Editing a nanobody against a SAM-dependent methyltransferase

The target is a SAM-dependent methyltransferase, or possibly one domain of it. Its site for the nanobody combines a helical face, a glycine-rich loop, and neighboring strands and loops that display aromatic and charged side chains. All structures and binding outcomes here come from computational prediction, not from measurement.

Target sequence: MAREYTARFPDWSTDLPLEKALLTAFAELVQTGGGRGGGTGPAADGGSGRGGGTGPVADAGSGRGGATAPVADVGSGPGGLTARLHALGLPVFGVDVSPRMVALAREAYPDLRFHVGSMTSLDLPPASLSGLTALYSTIHVPDEALPTVFAEFHRVLLPGAPALLAFQTSSSPEKTDHLHLSERFGHEIDLDYWFRPVNTIAALLEEAGLRVWARVEREPEGEETRGRGYVVARKDG

Starting nanobody sequence: QLQLVESGGGLVQAGGSMRLSCAASRNIFNLVVGWHRQAPGKQRELVAKILLTDTDYADSVKGRFTISRDNTKNTVYLQMNSLKVEDTAVYYCAAESWYGIDDYWGQGTQVTVSS

Co-folded model of the target and the binder:
Amino acid sequence: MAREYTARFPDWSTDLPLEKALLTAFAELVQTGGGRGGGTGPAADGGSGRGGGTGPVADAGSGRGGATAPVADVGSGPGGLTARLHALGLPVFGVDVSPRMVALAREAYPDLRFHVGSMTSLDLPPASLSGLTALYSTIHVPDEALPTVFAEFHRVLLPGAPALLAFQTSSSPEKTDHLHLSERFGHEIDLDYWFRPVNTIAALLEEAGLRVWARVEREPEGEETRGRGYVVARKDG
Amino acid sequence: QLQLVESGGGLVQAGGSMRLSCAASRNIFNLVVGWHRQAPGKQRELVAKILLTDTDYADSVKGRFTISRDNTKNTVYLQMNSLKVEDTAVYYCAAESWYGIDDYWGQGTQVTVSS
Repeated sequence: MAREYTARFPDWSTDLPLEKALLTAFAELVQTGGGRGGGTGPAADGGSGRGGGTGPVADAGSGRGGATAPVADVGSGPGGLTARLHALGLPVFGVDVSPRMVALAREAYPDLRFHVGSMTSLDLPPASLSGLTALYSTIHVPDEALPTVFAEFHRVLLPGAPALLAFQTSSSPEKTDHLHLSERFGHEIDLDYWFRPVNTIAALLEEAGLRVWARVEREPEGEETRGRGYVVARKDG
Repeated sequence: QLQLVESGGGLVQAGGSMRLSCAASRNIFNLVVGWHRQAPGKQRELVAKILLTDTDYADSVKGRFTISRDNTKNTVYLQMNSLKVEDTAVYYCAAESWYGIDDYWGQGTQVTVSS
């Protein structure tokens, strides 16, 4: 056991300290339940369910939490970031619209689950997830569909549960940039990207009932042509 | 930054074989990695690419070239068999930036096939 999974993580664009810290913080928010009950009613005495010191988080105190409710990685692609979330201890599964990506992810990460699905209509019950990530996946969603996507995120999350979004940002704080790629690696493709200001995403999440807890923007690094935006939001509890 | 270094090029007679290596400075397990080539006076063209177990080849090399990888070494290989003079080119290793629009490129290695 002890197999802390030290398996290699994909580190090409996620090797930066900020993104690692944000994934770790997200995992802690899920694992503590966000709005969990009085198990850690904070007294430094705690911990024991008795009056001494701080009540510890005995596996989230509430006895529920991330141990039983799964986390969805929405737009999981070939599964690398899903595997990283799993290595942080989350009961995560991936969802991607591409059957080919799902098949590849299943082959690469046979201990994890991946499903074909659309973020505009997740095949999940309401209030069934302890957390949700959308890492570099909402950039392919046009403006007219984005409110539907965030309404689905709200529907499937448990009260108090966090969502973490990561995306490349627009070049202007006031508008969305649209990029259409017709070729990559010498092959014809047909792929659209919408790069949005962080505050645009944050506002749409708020409109969907996902209260923004934190927003972060960083400058481009190295050969990156765009900055990065991150939003952590929670479903009202 | 991800760095890619090609090796294994050189001179070979037509009909011969050669293996190119692309060593990556970081884990490339979940990235699309490909070999491209540029003959004198021509545009760069994709030769082969690999994502996990999925491979794809240009028609001109199918059946002769095989792309593979060794994840314990962060290395991708191009095995080239039945080489022809028209395979003469500089061969470049490249990796897609999976969550961006930019790609990473090596410096290239010359392959020369003599008749």

Residues are numbered sequentially along each chain, not by an antibody scheme. Every edit is made in the nanobody, and each variant is compared with the template, the best design so far.

The first variant, Glu96→Tyr/Ser97→Asp/Gly100→Ser in CDR3, is predicted to boost binding and becomes the template. Tyr96 lies against target Arg184 and Phe185 as the glutamate did, and its ring may suit those flat side chains better. Ser100 keeps a backbone hydrogen bond to target Arg184, while Asp97 makes no lasting contact. Nearby, nanobody Ile101 and Asp102 gain packing against target Arg226 and Glu224, respectively. No single edit can be credited.

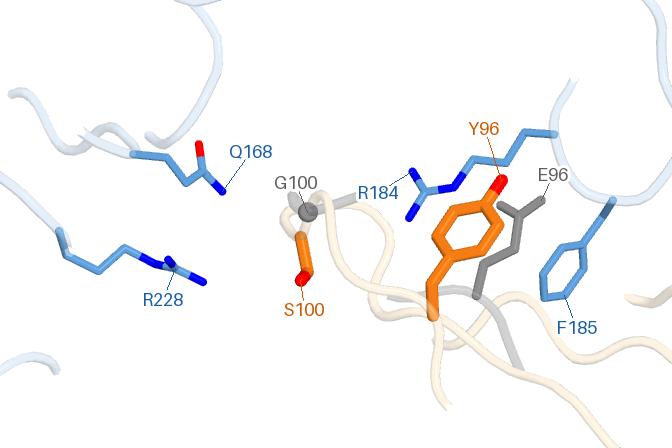
Glu96→Tyr and Gly100→Ser beside target Gln168, Arg184, Phe185 and Arg228, with old side chains gray, new ones orange and target residues blue. Dashes in these pictures mark polar contacts in a single prediction; a bond that most other predictions lack is treated as absent in the text.

Leu52→Trp/Asp56→Ser, in CDR2, ranks far lower, and the variant cannot be placed reliably. In the template, Leu52 sits among target Pro78, Leu104 and Ala108, and Asp56 hydrogen-bonds to target His187. Tryptophan may be too large for that hydrophobic patch, and serine may fall short of the histidine.

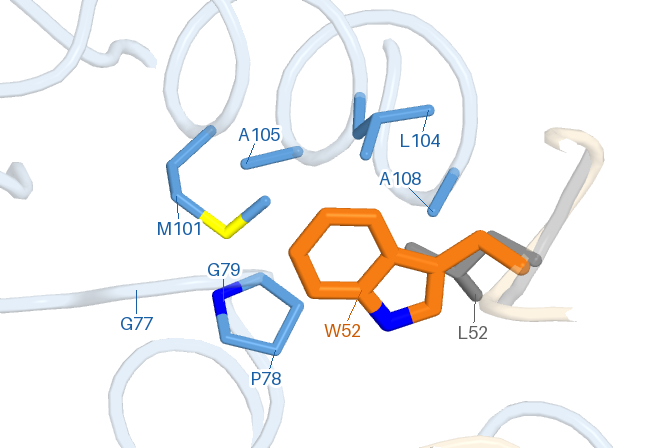
Leu52→Trp overlaid on the template's pose, near target Pro78, Met101, Leu104 and Ala108.

With Thr53→Asn/Asp102→Thr, the modelled interaction gets much weaker, leaving no dependable pose. Thr53 in CDR2 had hydrogen-bonded to target Glu107, while Asp102 in CDR3 had bonded to both the backbone and side chain of target Thr225. The replacements are polar too, but their shapes may not reproduce those bonds.

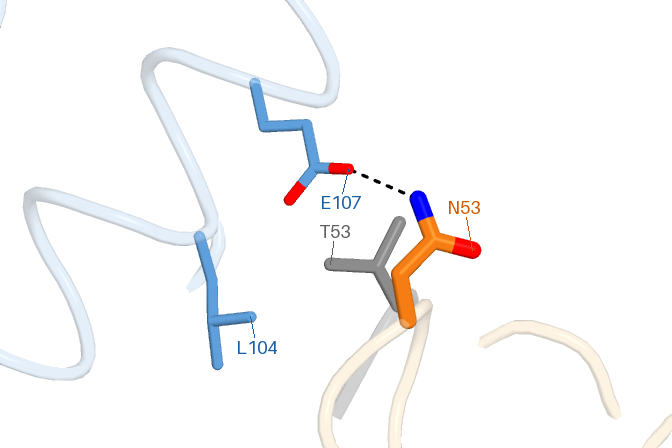
Thr53→Asn beside target Leu104 and Glu107.

Thr53→Glu/Ala95→Leu is computed to be unfavorable. Glu53 replaces the hydrogen bond to target Glu107 with a close approach of two negative charges, a plausible penalty. In CDR3, Leu95 only grazes target Trp12 and Phe185, so its added bulk finds little use.

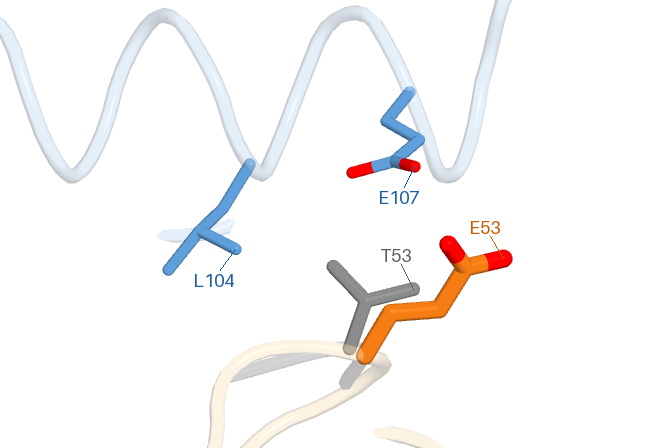
Thr53→Glu beside target Leu104 and Glu107.

Asp102→Tyr/Asp103→Phe, in CDR3, is predicted to diminish binding greatly. Tyr102 loses the hydrogen bonds to target Thr225, and Phe103 gives up a salt bridge to target Arg184. The nanobody shifts, with Phe103 resting on target Leu181 and Phe185. The new hydrophobic contact apparently cannot replace the polar anchors.

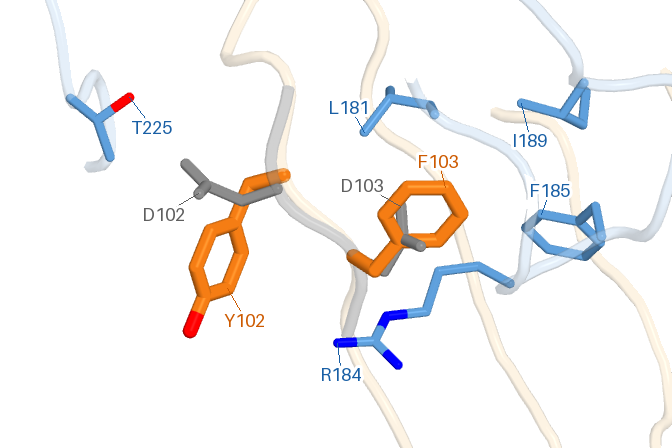
Asp102→Tyr and Asp103→Phe near target Leu181, Arg184, Phe185 and Thr225, with the template overlaid on the variant's pose.

Phe29→Arg/Val33→Ile/Ala94→Val ranks worse. In CDR1, Phe29 had spread across target Ala7, Arg8, Ala108 and Tyr109. Arg29 hydrogen-bonds to the last two but packs only against the tyrosine, suggesting that the ring's broad contact is worth more. Ile33 has no stable partner, and Val94 in CDR3 meets target Phe185 as alanine did.

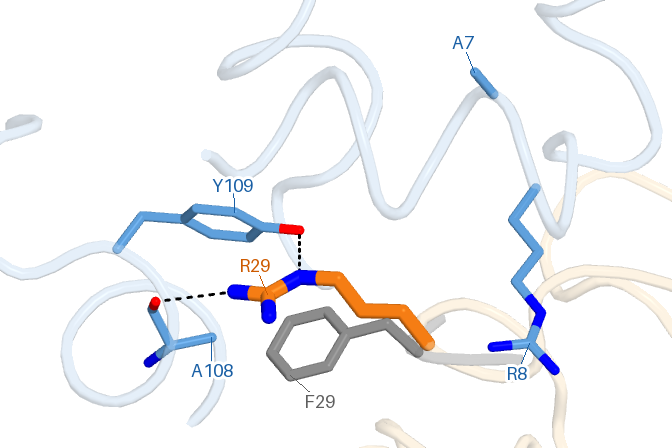
Phe29→Arg among target Ala7, Arg8, Ala108 and Tyr109.

Leu52→Ile/Asp54→Phe/Tyr104→Arg leaves predicted binding about the same, so the template stays. Ile52 retains target Leu104 and Ala108 but loses Pro78. Phe54 in CDR2 forfeits a salt bridge to target Arg100, while Arg104 in CDR3 forms one with target Glu223, where the tyrosine had simply packed. Gains and losses may cancel, or each may be small.

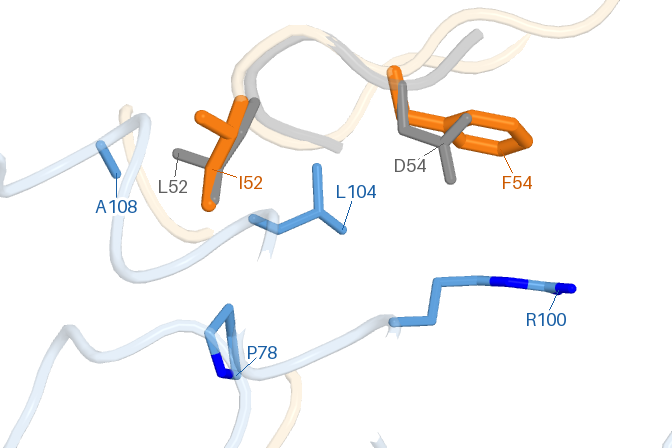
Leu52→Ile and Asp54→Phe beside target Pro78, Arg100, Leu104 and Ala108.

Arg26→Lys/Gly34→Trp, in CDR1, is computed to be strongly unfavorable. Arg26 had been near the like charge of target Arg84, and Lys26 merely brushes target Ser13. Trp34 presses on target Phe185 and His187, where glycine made almost no contact. Meanwhile, nanobody Val32 loses target Phe185, and nanobody Ser100 loses its bond to target Arg184. The large ring may be crowding this target loop away from its other partners.

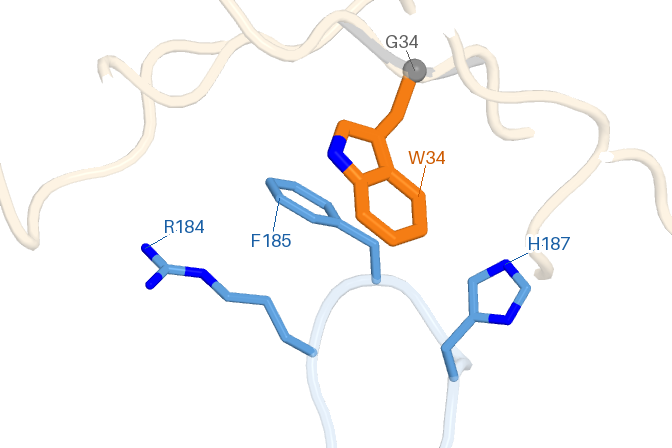
Gly34→Trp beside target Arg184, Phe185 and His187.

Leu52→Phe/Ala94→Asp ranks far worse and yields no trustworthy arrangement of the complex. An aromatic ring at position 52 may again be too bulky where leucine and isoleucine fit. Alternatively, Asp94 may bury a charge where alanine touched target Phe185.

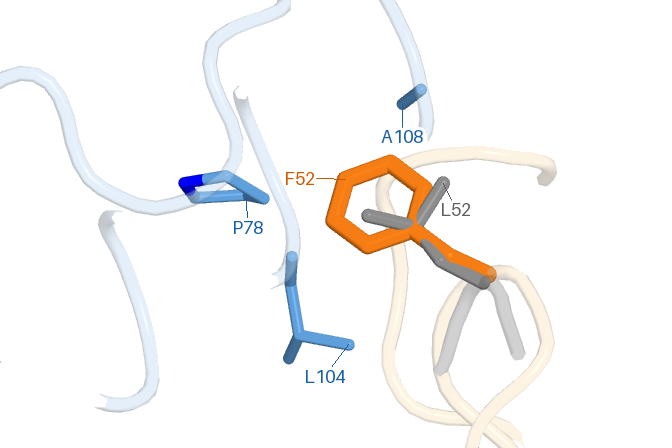
Leu52→Phe overlaid on the template's pose, near target Pro78, Leu104 and Ala108.

With Trp98→Tyr/Tyr99→Gly in CDR3, the modelled interaction gets stronger, and both edits are carried forward. Tyr98 keeps the tryptophan's contacts with target Pro78 and Met101. Gly99 sheds side-chain contacts with target Ser76, Leu81 and Tyr136 but preserves the backbone hydrogen bond to target Gln168. Nanobody Asn30 and Leu51 now reach target Pro78, and Asn30 bonds to the backbone of target Gly80. Smaller side chains here may let the other loops settle closer.

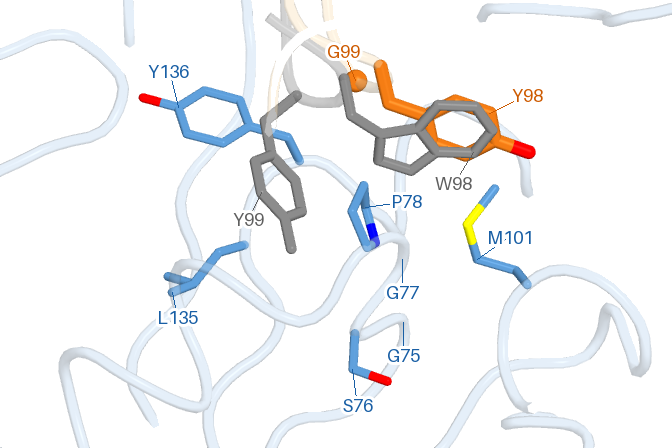
Trp98→Tyr and Tyr99→Gly near target Ser76, Pro78, Met101 and Tyr136.

Leu51→Lys/Asp102→Gly ranks far below this new template, and its position on the target is uncertain. Lysine brings a charge to where Leu51 in CDR2 lay against nonpolar target Pro78 and Met101. Glycine removes the carboxylate that bonded to target Thr225 and, in this template, paired with target Arg228. Either change could explain the result.

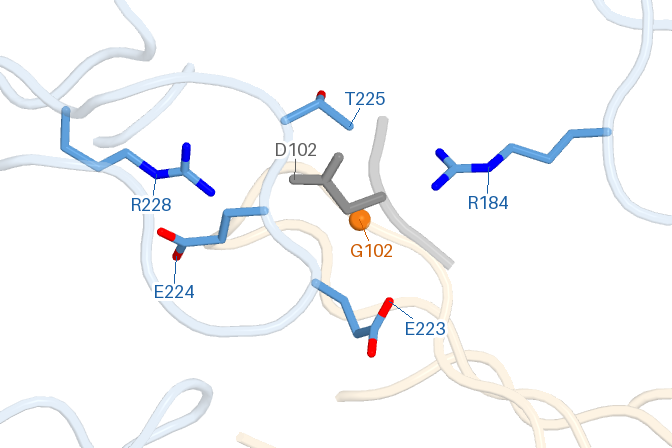
Asp102→Gly overlaid on the template's pose, near target Arg184, Glu223, Glu224, Thr225 and Arg228.

Leu51→Phe/Asp103→Gly is predicted to diminish binding sharply, with no convincing pose to inspect. Phenylalanine stays hydrophobic but may fit poorly against target Pro78 and Met101. Glycine cannot make the salt bridge to target Arg184, a loss that also accompanied the earlier large drop with Phe103.

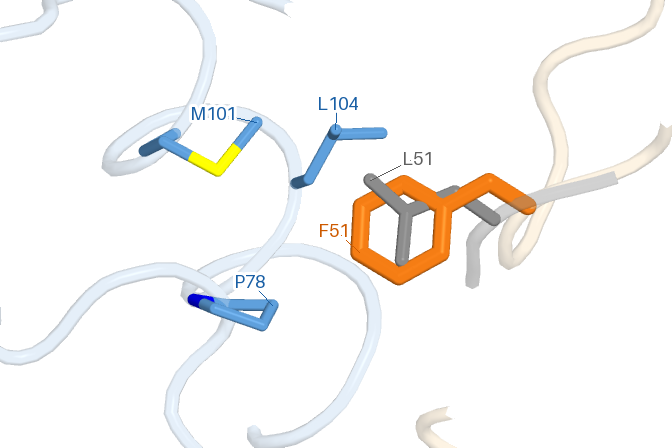
Leu51→Phe beside target Pro78, Met101 and Leu104.

Leu31→Tyr/Thr53→Ser ranks higher and becomes the template. Ser53 keeps the hydrogen bond to target Glu107 without threonine's packing, suggesting that a hydroxyl is enough. Position 31 in CDR1 has no persistent target contact before or after. The contacts do not explain the gain.

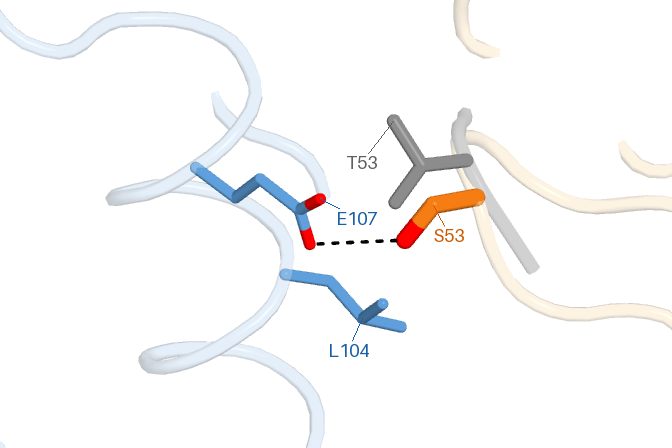
Thr53→Ser beside target Leu104 and Glu107.

For Arg26→Gly/Ile101→Val, the computed effect is unfavorable. Val101 in CDR3 still meets target Tyr193 and Phe195 but no longer reaches target Arg226. Nanobody Arg26 had only skimmed target Thr14, yet glycine could loosen CDR1, which would fit nearby Asn30 losing target Pro78 and Gly80.

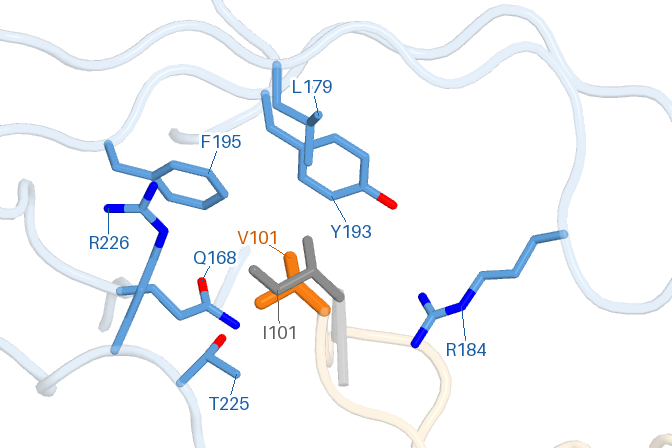
Ile101→Val near target Tyr193, Phe195 and Arg226.

The best design overall therefore carries Leu31→Tyr/Thr53→Ser/Glu96→Tyr/Ser97→Asp/Trp98→Tyr/Tyr99→Gly/Gly100→Ser. It ranks far higher than the starting nanobody, and its interface is predicted with confidence.

Final nanobody sequence: QLQLVESGGGLVQAGGSMRLSCAASRNIFNYVVGWHRQAPGKQRELVAKILLSDTDYADSVKGRFTISRDNTKNTVYLQMNSLKVEDTAVYYCAAYDYGSIDDYWGQGTQVTVSS

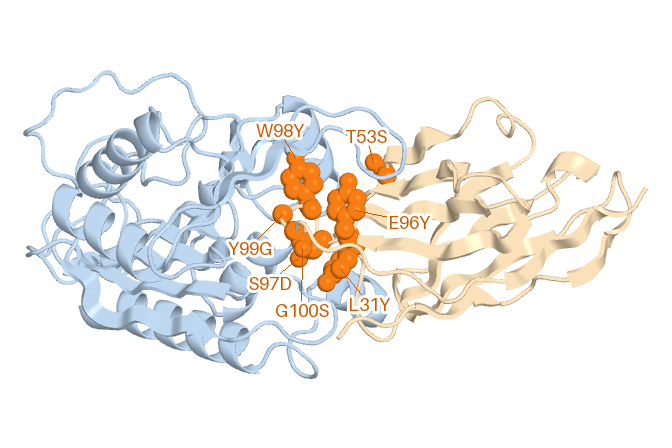
The whole final complex, with the target pale blue, the nanobody pale orange and side chains that differ from the start as orange spheres.

Because the edits came in groups, the preferences of single positions are inferences. In CDR3, the predictions favor aspartates at 102 and 103, the first facing target Thr225 and Arg228 and the second target Arg184. They also favor tyrosines at 96 and 98, against target Phe185 and Pro78 respectively, small residues that bond through the backbone at 99 and 100, and isoleucine at 101. Against the target's helical face and Pro78, they favor an aromatic ring at nanobody position 29, medium aliphatic side chains at 51 and 52, and a small hydroxyl at 53 for target Glu107.

The predictions disfavor replacing the aspartates at nanobody positions 102 and 103, placing aromatic rings at 51 or 52, and introducing charge at 29, 51 or 94 or an acid at 53. Around target Phe185, they favor keeping nanobody positions 34 and 94 small, which appears to leave room for the target's ring to nestle into the binder.